Researcher: How does an antibody grip a surface where charged side chains sit among leucines, on helices joined by a short loop? That is the problem posed by this DUF1127 domain-containing protein from Paracoccaceae.

The target is: MHAAALSGPARSRTTTAANNTNHGLLLRVRAYFAGRRVERRTLEELGMTTNRELADLGLSRYDVPRIAALAGRQAAEKFLSA

The starting antibody Fv is: VH: QVQLQESGPGLVKPSETLSLTCTVSGFSISKGIWHWVRQAPGKGLEWLGVIGKRRVTLYNTPFTSRLTISVDTSKNQFSLKLSSVTAADTAVYYCARVKSHEPDHWGQGTLVTVSS VL: EIVLTQSPDFQSVTPKEKVTITCRASQSYGNNLHWYQQKPDQSPKLLIKHTSTLVSGIPSRFSGSGSGTDFTLTINSLEAEDAATYYCQQLSGFLITFGQGTKLEIK

Predicted structure:
């Protein structure tokens, strides 16, 4: 047995810690892509909106990236908090 | 003429999910921008979130983690799900349409009570 | 994030008097400030849109004014039916913000 007394418990704890770390990383990766997907859809929605319609919403064309980024951040936050 | 009608359970237990549906008649839901607003007893109006064209959503910051708004175009309905409710979520819930950049139609509101 | 602060929170008023309610925005978004009236057990009703445009069917005793961050709803010659709670509301993009409300009562 390679390091019999140390290998068993240490290997088990290492595997558990690695699984927890990988789970956290996977969730963060999924959250990132969920956020990017929503940001892209929001850009499309506002991109189909004329400058006149944006002004009626209290926005200029310059605000669109910020609103889309907000939507993306909320989507990522929601994914991580679920 | 456009009409909005909220529906769903009037009583929800703490920690459960509050679920409401707004049925839209006289207008295609795919062509509007749809909001949820609530009002706790004796309190002011509180915006919850919006679903726009192509199902893009934005939420009021305190509700981001608990609130989901969705649309069902085949039923001409949009819905609200608010998870992990407490007594603080007791309110009249309104659905509303925004068109021409102003809220122009409101549902009648539905009271949801969170109580064991 | 826009915060709308109304003043006063509450006012008891004699009929026929002029009433002024103010709304201060934490940042300017032009004239996209709207005013609502809400009577007990009713949905909110739009009174004034885009700061000063009176909604069709709303009595002319209601008027709105303001610019930048400071906005005012005025009721000239208050009627008994005007007892209600009044909200200012701003739409910025798809985001809606409400003021905390001003309750008017009739003496």
């Amino acid at each position: 047995m390679h390091a019999a007394a140390l290998s068993g418990p240490a290997r088990s704890r290492t595997t558990t810690a690695a699984n927890n770390t990988n789970h956290g990383l996977l969730l963060r990766v999924r959250a990132y892509f969920a956020g990017r997907r929503v940001e892209r859809r929001t850009l499309e929605e506002l991109g189909m909106t004329t400058n006149r319609e944006l002004a009626d919403l209290g926005l200029s064309r310059y605000d669109v990236p910020r609103i889309a980024a907000l939507a993306g951040r909320q989507a990522a936050e929601k994914f991580l908090s679920a | 003429q456009v009409q909005l009608q909220e529906s769903g359970p009037g009583l929800v237990k703490p920690s459960e999910t509050l679920s409401l549906t707004c049925t839209v008649s006289g207008f295609s839901i795919s062509k509007g921008i749809w909001h949820w607003v609530r009002q706790a007893p004796g309190k002011g109006l509180e915006w919850l979130g919006v679903i726009g064209k192509r199902r893009v959503t934005l939420y009021n910051t305190p509700f981001t983690s608990r609130l989901t708004i969705s649309v069902d175009t085949s039923k001409n309905q949009f819905s609200l799900k608010l998870s992990s409710v407490t007594a603080a979520d007791t309110a009249v819930y309104y659905c509303a349409r925004v068109k021409s950049h102003e809220p122009d139609h409101w549902g009648q509101g539905t009271l949801v009570t969170v109580s064991s | 994030e826009i915060v709308l602060t109304q003043s006063p929170d509450f006012q008891s008023v004699t009929p026929k008097e002029k009433v002024t309610i103010t709304c201060r925005a934490s940042q300017s978004y032009g004239n996209n400030l709207h005013w609502y009236q809400q009577k007990p057990d009713q949905s909110p009703k739009l009174l004034i849109k885009h700061t000063s445009t009176l909604v069709s069917g709303i009595p002319s005793r209601f008027s709105g004014s303001g610019s930048g961050t400071d906005f005012t709803l005025t009721i000239n010659s208050l009627e008994a039916e005007d007892a209600a709670t009044y909200y200012c509301q701003q739409l910025s993009g798809f985001l809606i913000t409400f003021g905390q409300g001003t309750k008017l009562e009739i003496k």

Modeller: All structures and outcomes here are computed predictions, and real binding may differ. H: and L: mark the binder's heavy and light chains, while target residues have no prefix. Numbering is sequential along each chain. Each mutant is built on, and compared with, the best design so far, called the working design.

Researcher: What does serine in place of H:Val56, in CDR-H2, do?

Modeller: It is expected to hurt. Valine rests against Arg41 and Thr42, whereas serine hydrogen-bonds to Glu45 through its backbone and hydroxyl. Those bonds compete with water and may not repay the lost packing here.

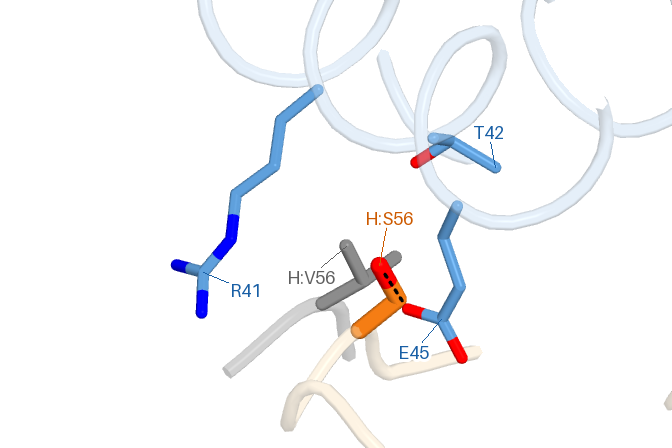
Serine (orange) in place of H:Val56 (gray), with target residues Arg41, Thr42 and Glu45 in blue. Here and below, any dashes link polar atoms that lie close in one sampled model; the description keeps to bonds found in a majority of the models.

Researcher: And valine in place of H:Leu58, alanine in place of H:His101 and tyrosine in place of L:Leu95, together?

Modeller: This mutant scores below the working design. In CDR-H2, leucine lies against Leu70 and Ala71, but the shorter valine hardly reaches that helix. The CDR-H3 alanine adds a backbone hydrogen bond with Asp56, and the CDR-L3 tyrosine only grazes the target. Lost packing may matter, but no single mutation can be blamed.

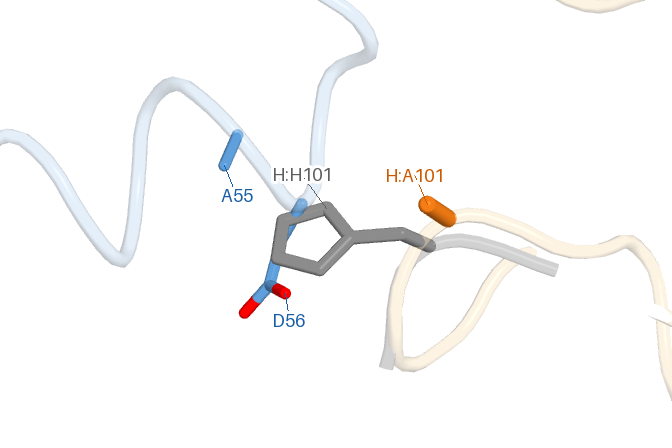
Alanine in place of H:His101 near Ala55 and Asp56, with the old binder overlaid on the new pose.

Researcher: What about tyrosine in place of H:Leu58?

Modeller: The modelled interface deteriorates. Tyrosine keeps Leu70 and Ala71 and adds Gln74, but L:Phe94 loses contact with Leu46. Accommodating the ring may disturb the fit elsewhere.

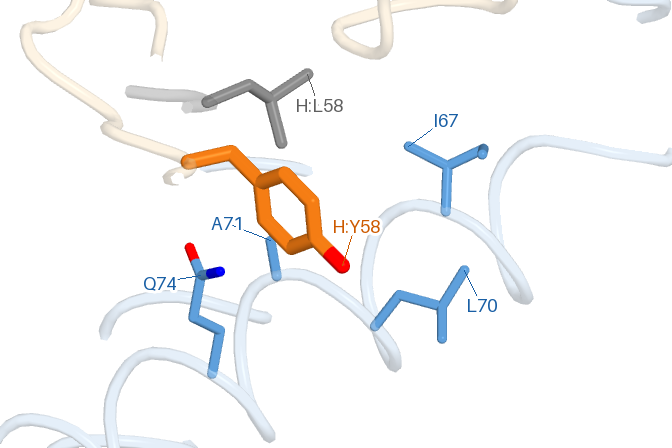
Tyrosine in place of H:Leu58, with Ile67, Leu70, Ala71 and Gln74.

Researcher: Asparagine in place of H:Val98, with methionine in place of L:Phe94?

Modeller: The pair is expected to help and is carried forward. In CDR-H3, asparagine bonds to the Asp56 backbone, where valine has no steady contact. In CDR-L3, phenylalanine's contacts with Glu45 and Leu46 give way to methionine's with Leu57 and Leu59, including a backbone hydrogen bond to Leu57. L:Gly93 shifts its own backbone bond from Leu57 to Gly58. A flexible hydrophobic side chain may suit these leucines, though either mutation could supply the gain.

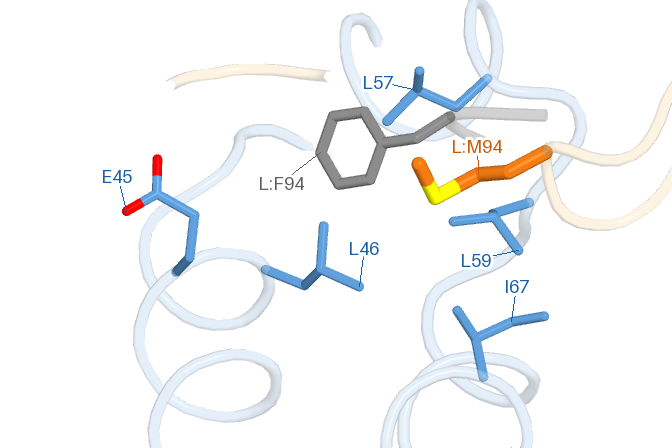
Methionine in place of L:Phe94, with Glu45, Leu46, Leu57 and Leu59.

Researcher: On that background, how does serine in place of H:Val56 fare?

Modeller: It scores below the new working design. Valine's packing against Thr42 and Glu45 becomes a Thr42 contact plus hydrogen bonds to Glu45, which also bonds to the backbones of H:Lys53 and H:Arg54. Stripping water from the glutamate may cost more than these bonds return.

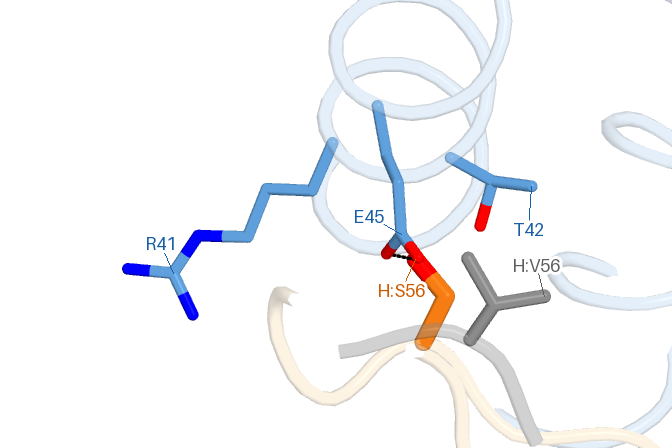
Serine in place of H:Val56, beside Arg41, Thr42 and Glu45.

Researcher: Phenylalanine in place of H:Leu58?

Modeller: That is expected to hurt. The ring adds Ile67 to leucine's contacts, but L:Gly93 loses its bond with Gly58. As with tyrosine, extra bulk here seems to come at the light chain's expense.

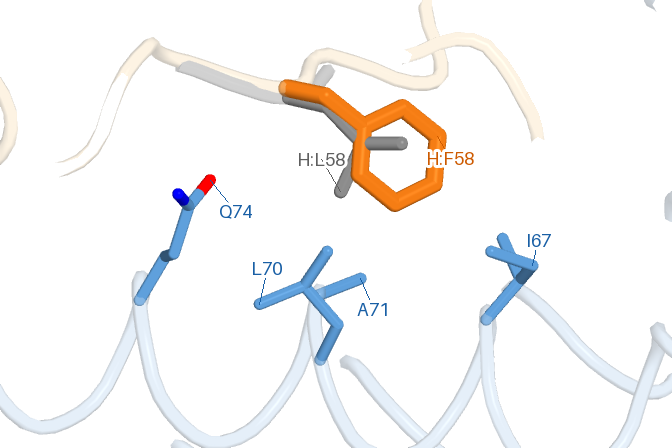
Phenylalanine in place of H:Leu58, with Ile67, Leu70 and Ala71.

Researcher: What happens with isoleucine in place of L:Gly93?

Modeller: The modelled interface deteriorates. Isoleucine meets Leu59 and Ile67, but the backbone bond with Gly58 disappears, and L:Met94 loses its hold on Leu57. A side chain branched at the beta carbon restricts the backbone, which may prevent the two loops from pairing.

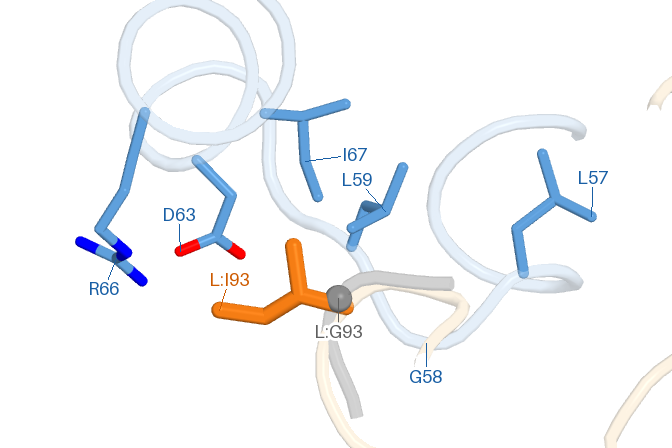
Isoleucine in place of L:Gly93, with Leu57, Gly58, Leu59 and Ile67.

Researcher: Take glutamine in place of H:Tyr59, glutamine in place of L:Ser92 and tryptophan in place of L:Met94.

Modeller: Together they score below the working design. H:Gln59 keeps the backbone bond to Gln74 but trades tyrosine's packing for a hydrogen bond to Lys78. L:Gln92, like serine, makes little contact. Tryptophan loses methionine's bond and close fit with Leu57, and polar contacts from H:Lys53, H:Thr68 and H:Asn98 vanish. The ring may be too large, though its effect is not isolated.

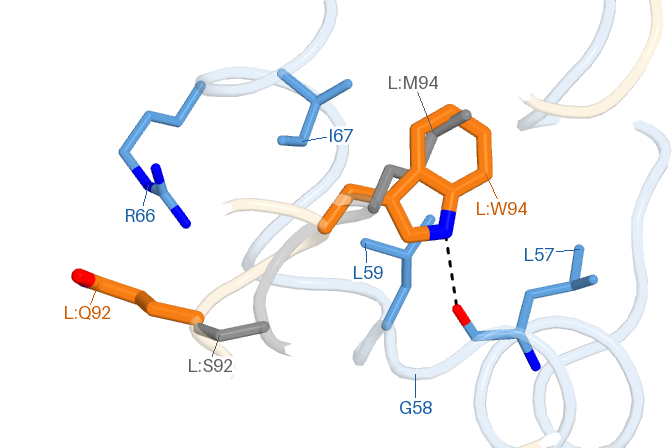
Tryptophan in place of L:Met94 and glutamine in place of L:Ser92, with Leu57, Gly58, Arg66 and Ile67.

Researcher: And glutamine in place of L:Leu95?

Modeller: The modelled interface improves, so glutamine stays. Leucine only brushes Leu70, and glutamine only brushes Ile67 and Leu70. H:Arg54 gains a salt bridge with Glu45 elsewhere, but the local contacts do not explain the result.

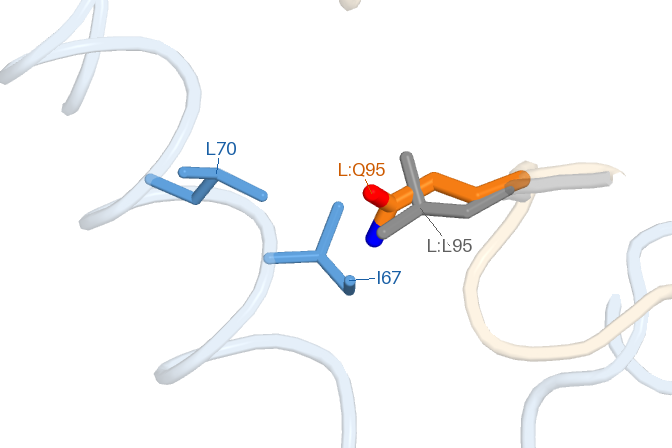
Glutamine in place of L:Leu95, near Ile67 and Leu70.

Researcher: Asparagine in place of H:His101?

Modeller: This mutant scores above the working design and replaces it. Histidine leans on Asp56, whereas asparagine hydrogen-bonds to the Ala55 backbone. A small amide plausibly suits the exposed carbonyls near this helix end.

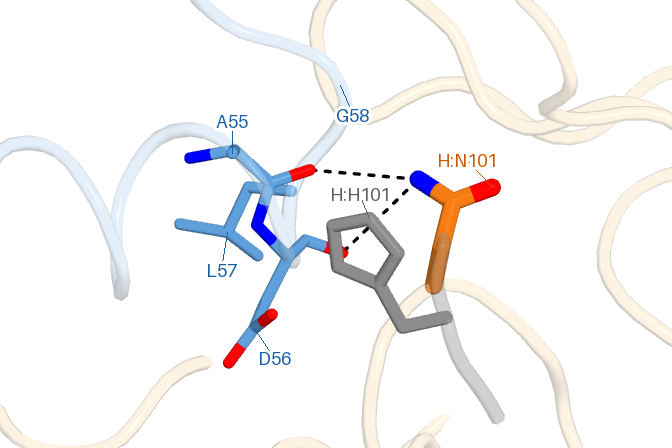
Asparagine in place of H:His101, with Ala55, Asp56, Leu57 and Gly58.

Researcher: How about leucine in place of L:Gly93?

Modeller: It scores about level and is not kept. Leucine preserves the Gly58 backbone bond and reaches Asp63 and Arg66, while L:Met94 loses Leu59. The gain and loss may cancel.

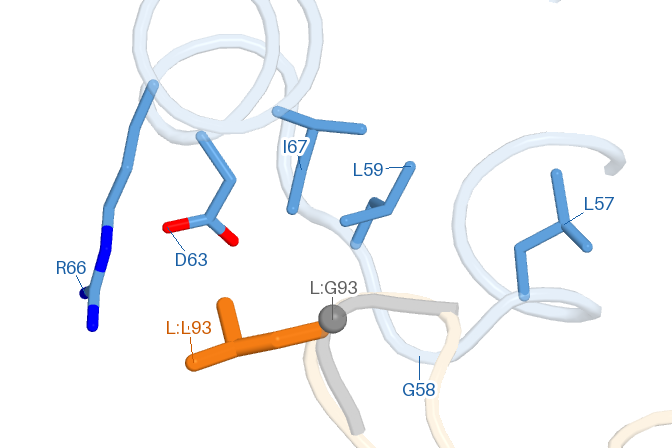
Leucine in place of L:Gly93, with Gly58, Leu59, Asp63 and Arg66.

Researcher: And that same leucine with aspartate in place of H:Ser100?

Modeller: Little change is expected, and the working design stands. Leucine again keeps the Gly58 bond and meets Asp63, while L:Met94 loses Leu59. In CDR-H3, serine scarcely contacts Asp56, and aspartate puts a like charge near it, with no evident net penalty for the pair.

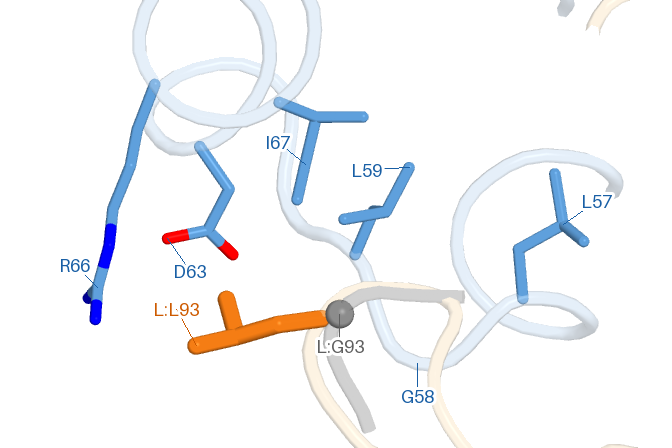
Leucine in place of L:Gly93, near Gly58, Leu59 and Asp63.

Researcher: What of leucine in place of H:Gly52, serine in place of H:Val56 and leucine in place of L:Gly93?

Modeller: The modelled interface improves, and all three are carried forward. H:Leu52 in CDR-H2 reaches Glu45 and Leu57, where glycine has no steady contact. H:Ser56 and the backbones of H:Lys53 and H:Arg54 bond to Glu45, while L:Leu93 keeps Gly58 and adds Asp63 and Arg66. Since the serine alone is unfavorable on earlier backgrounds and L:Leu93 alone is neutral, H:Leu52 or the combination may be responsible.

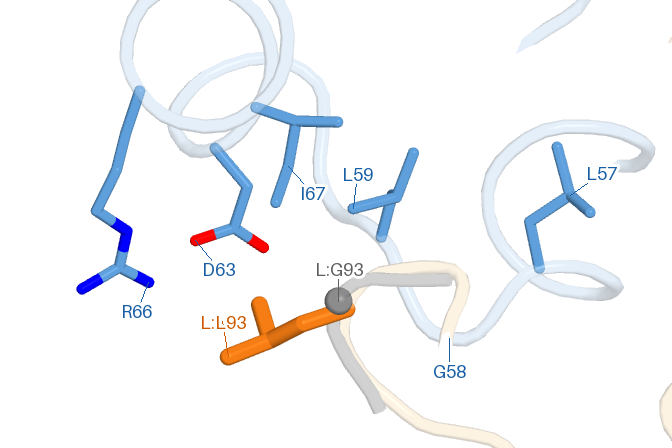
Leucine in place of L:Gly93, with Leu57, Gly58, Asp63 and Arg66.

Researcher: Valine in place of L:Leu93?

Modeller: It scores far below the working design. Valine touches Ile67 but gives up Asp63, Arg66 and the Gly58 bond. L:Met94 loses its backbone bond with Leu57, H:Leu52 its contact with Leu57, and H:Asn101 its packing against Asp56. This echoes isoleucine and suggests that beta branching disrupts the loop pairing.

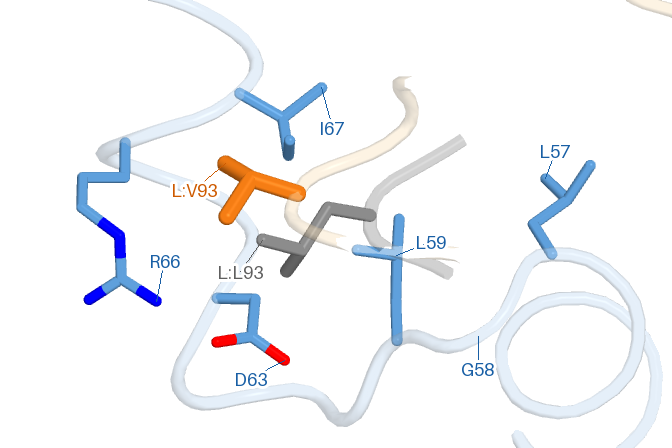
Valine in place of L:Leu93, with Gly58, Asp63, Arg66 and Ile67.

Researcher: Threonine in place of L:Ser92?

Modeller: The modelled interface is essentially unchanged, and serine stays. Both residues only skim Leu57 and Gly58, so the added methyl probably has little to engage.

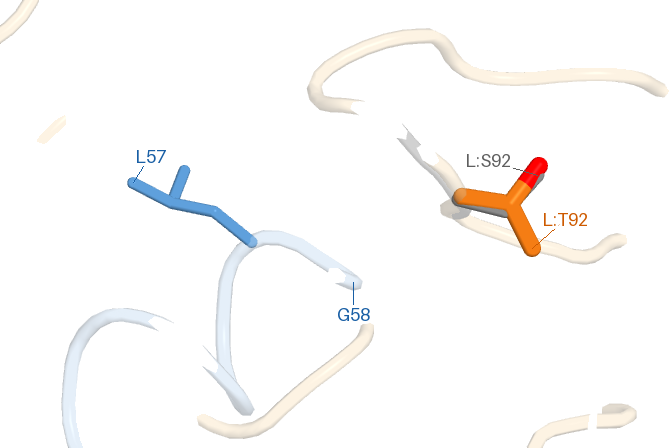
Threonine in place of L:Ser92, near Leu57 and Gly58.

Researcher: And alanine in place of H:Ser56?

Modeller: It scores about the same, so serine remains. Alanine keeps the backbone bond to Glu45 and replaces the hydroxyl's bond with packing against Thr42 and Glu45. The hydroxyl therefore looks dispensable.

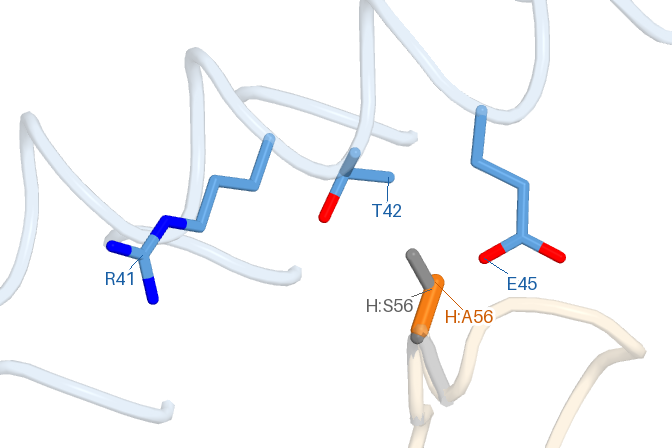
Alanine in place of H:Ser56, with Arg41, Thr42 and Glu45.

Researcher: Which design comes out best overall?

Modeller: The one carrying H:Leu52, H:Ser56, H:Asn98, H:Asn101, L:Leu93, L:Met94 and L:Gln95. It scores far above the start, and its interface is predicted with confidence.

Its sequence is: VH: QVQLQESGPGLVKPSETLSLTCTVSGFSISKGIWHWVRQAPGKGLEWLGVILKRRSTLYNTPFTSRLTISVDTSKNQFSLKLSSVTAADTAVYYCARNKSNEPDHWGQGTLVTVSS VL: EIVLTQSPDFQSVTPKEKVTITCRASQSYGNNLHWYQQKPDQSPKLLIKHTSTLVSGIPSRFSGSGSGTDFTLTINSLEAEDAATYYCQQLSLMQITFGQGTKLEIK

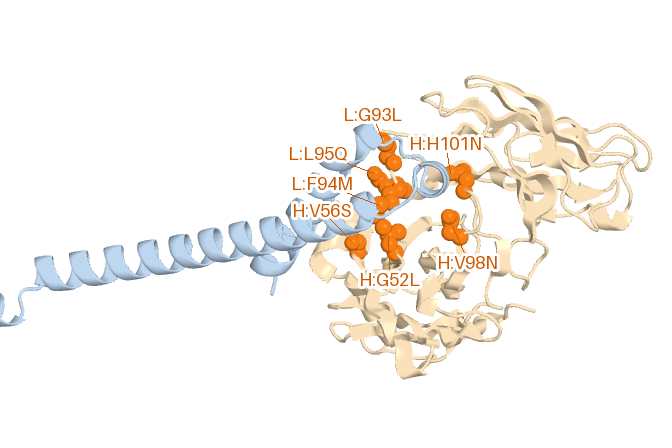
The final complex, with the target pale blue, the binder pale orange and side chains that differ from the start as orange spheres.

Researcher: So what does this target want from a binder?

Modeller: The predictions favor hydrogen bonds to the target's backbone from Ala55 to Gly58, with hydrophobic side chains around Leu57. L:Leu93 and L:Met94 supply the backbone pairing. The first position accepts glycine or leucine, and flexible methionine appears to suit the second. A small amide is favored at H:Asn101, while H:Asn98 and H:Leu52, like the methionine, have support only in combinations. Polar L:Gln95 is preferred to leucine, for unclear reasons.

On the helices, the predictions favor a medium aliphatic side chain at H:Leu58 against Leu70 and Ala71, and retain H:Tyr59 against Gln74 and Lys78. The CDR-H2 backbone holds Glu45, with serine or alanine serving at H:56 in the final setting. They disfavor aromatic rings at H:58, serine at H:56 without its accompanying mutations, and especially beta branching at L:93. Added contacts are not expected to help when they cost the backbone pairing between the loops.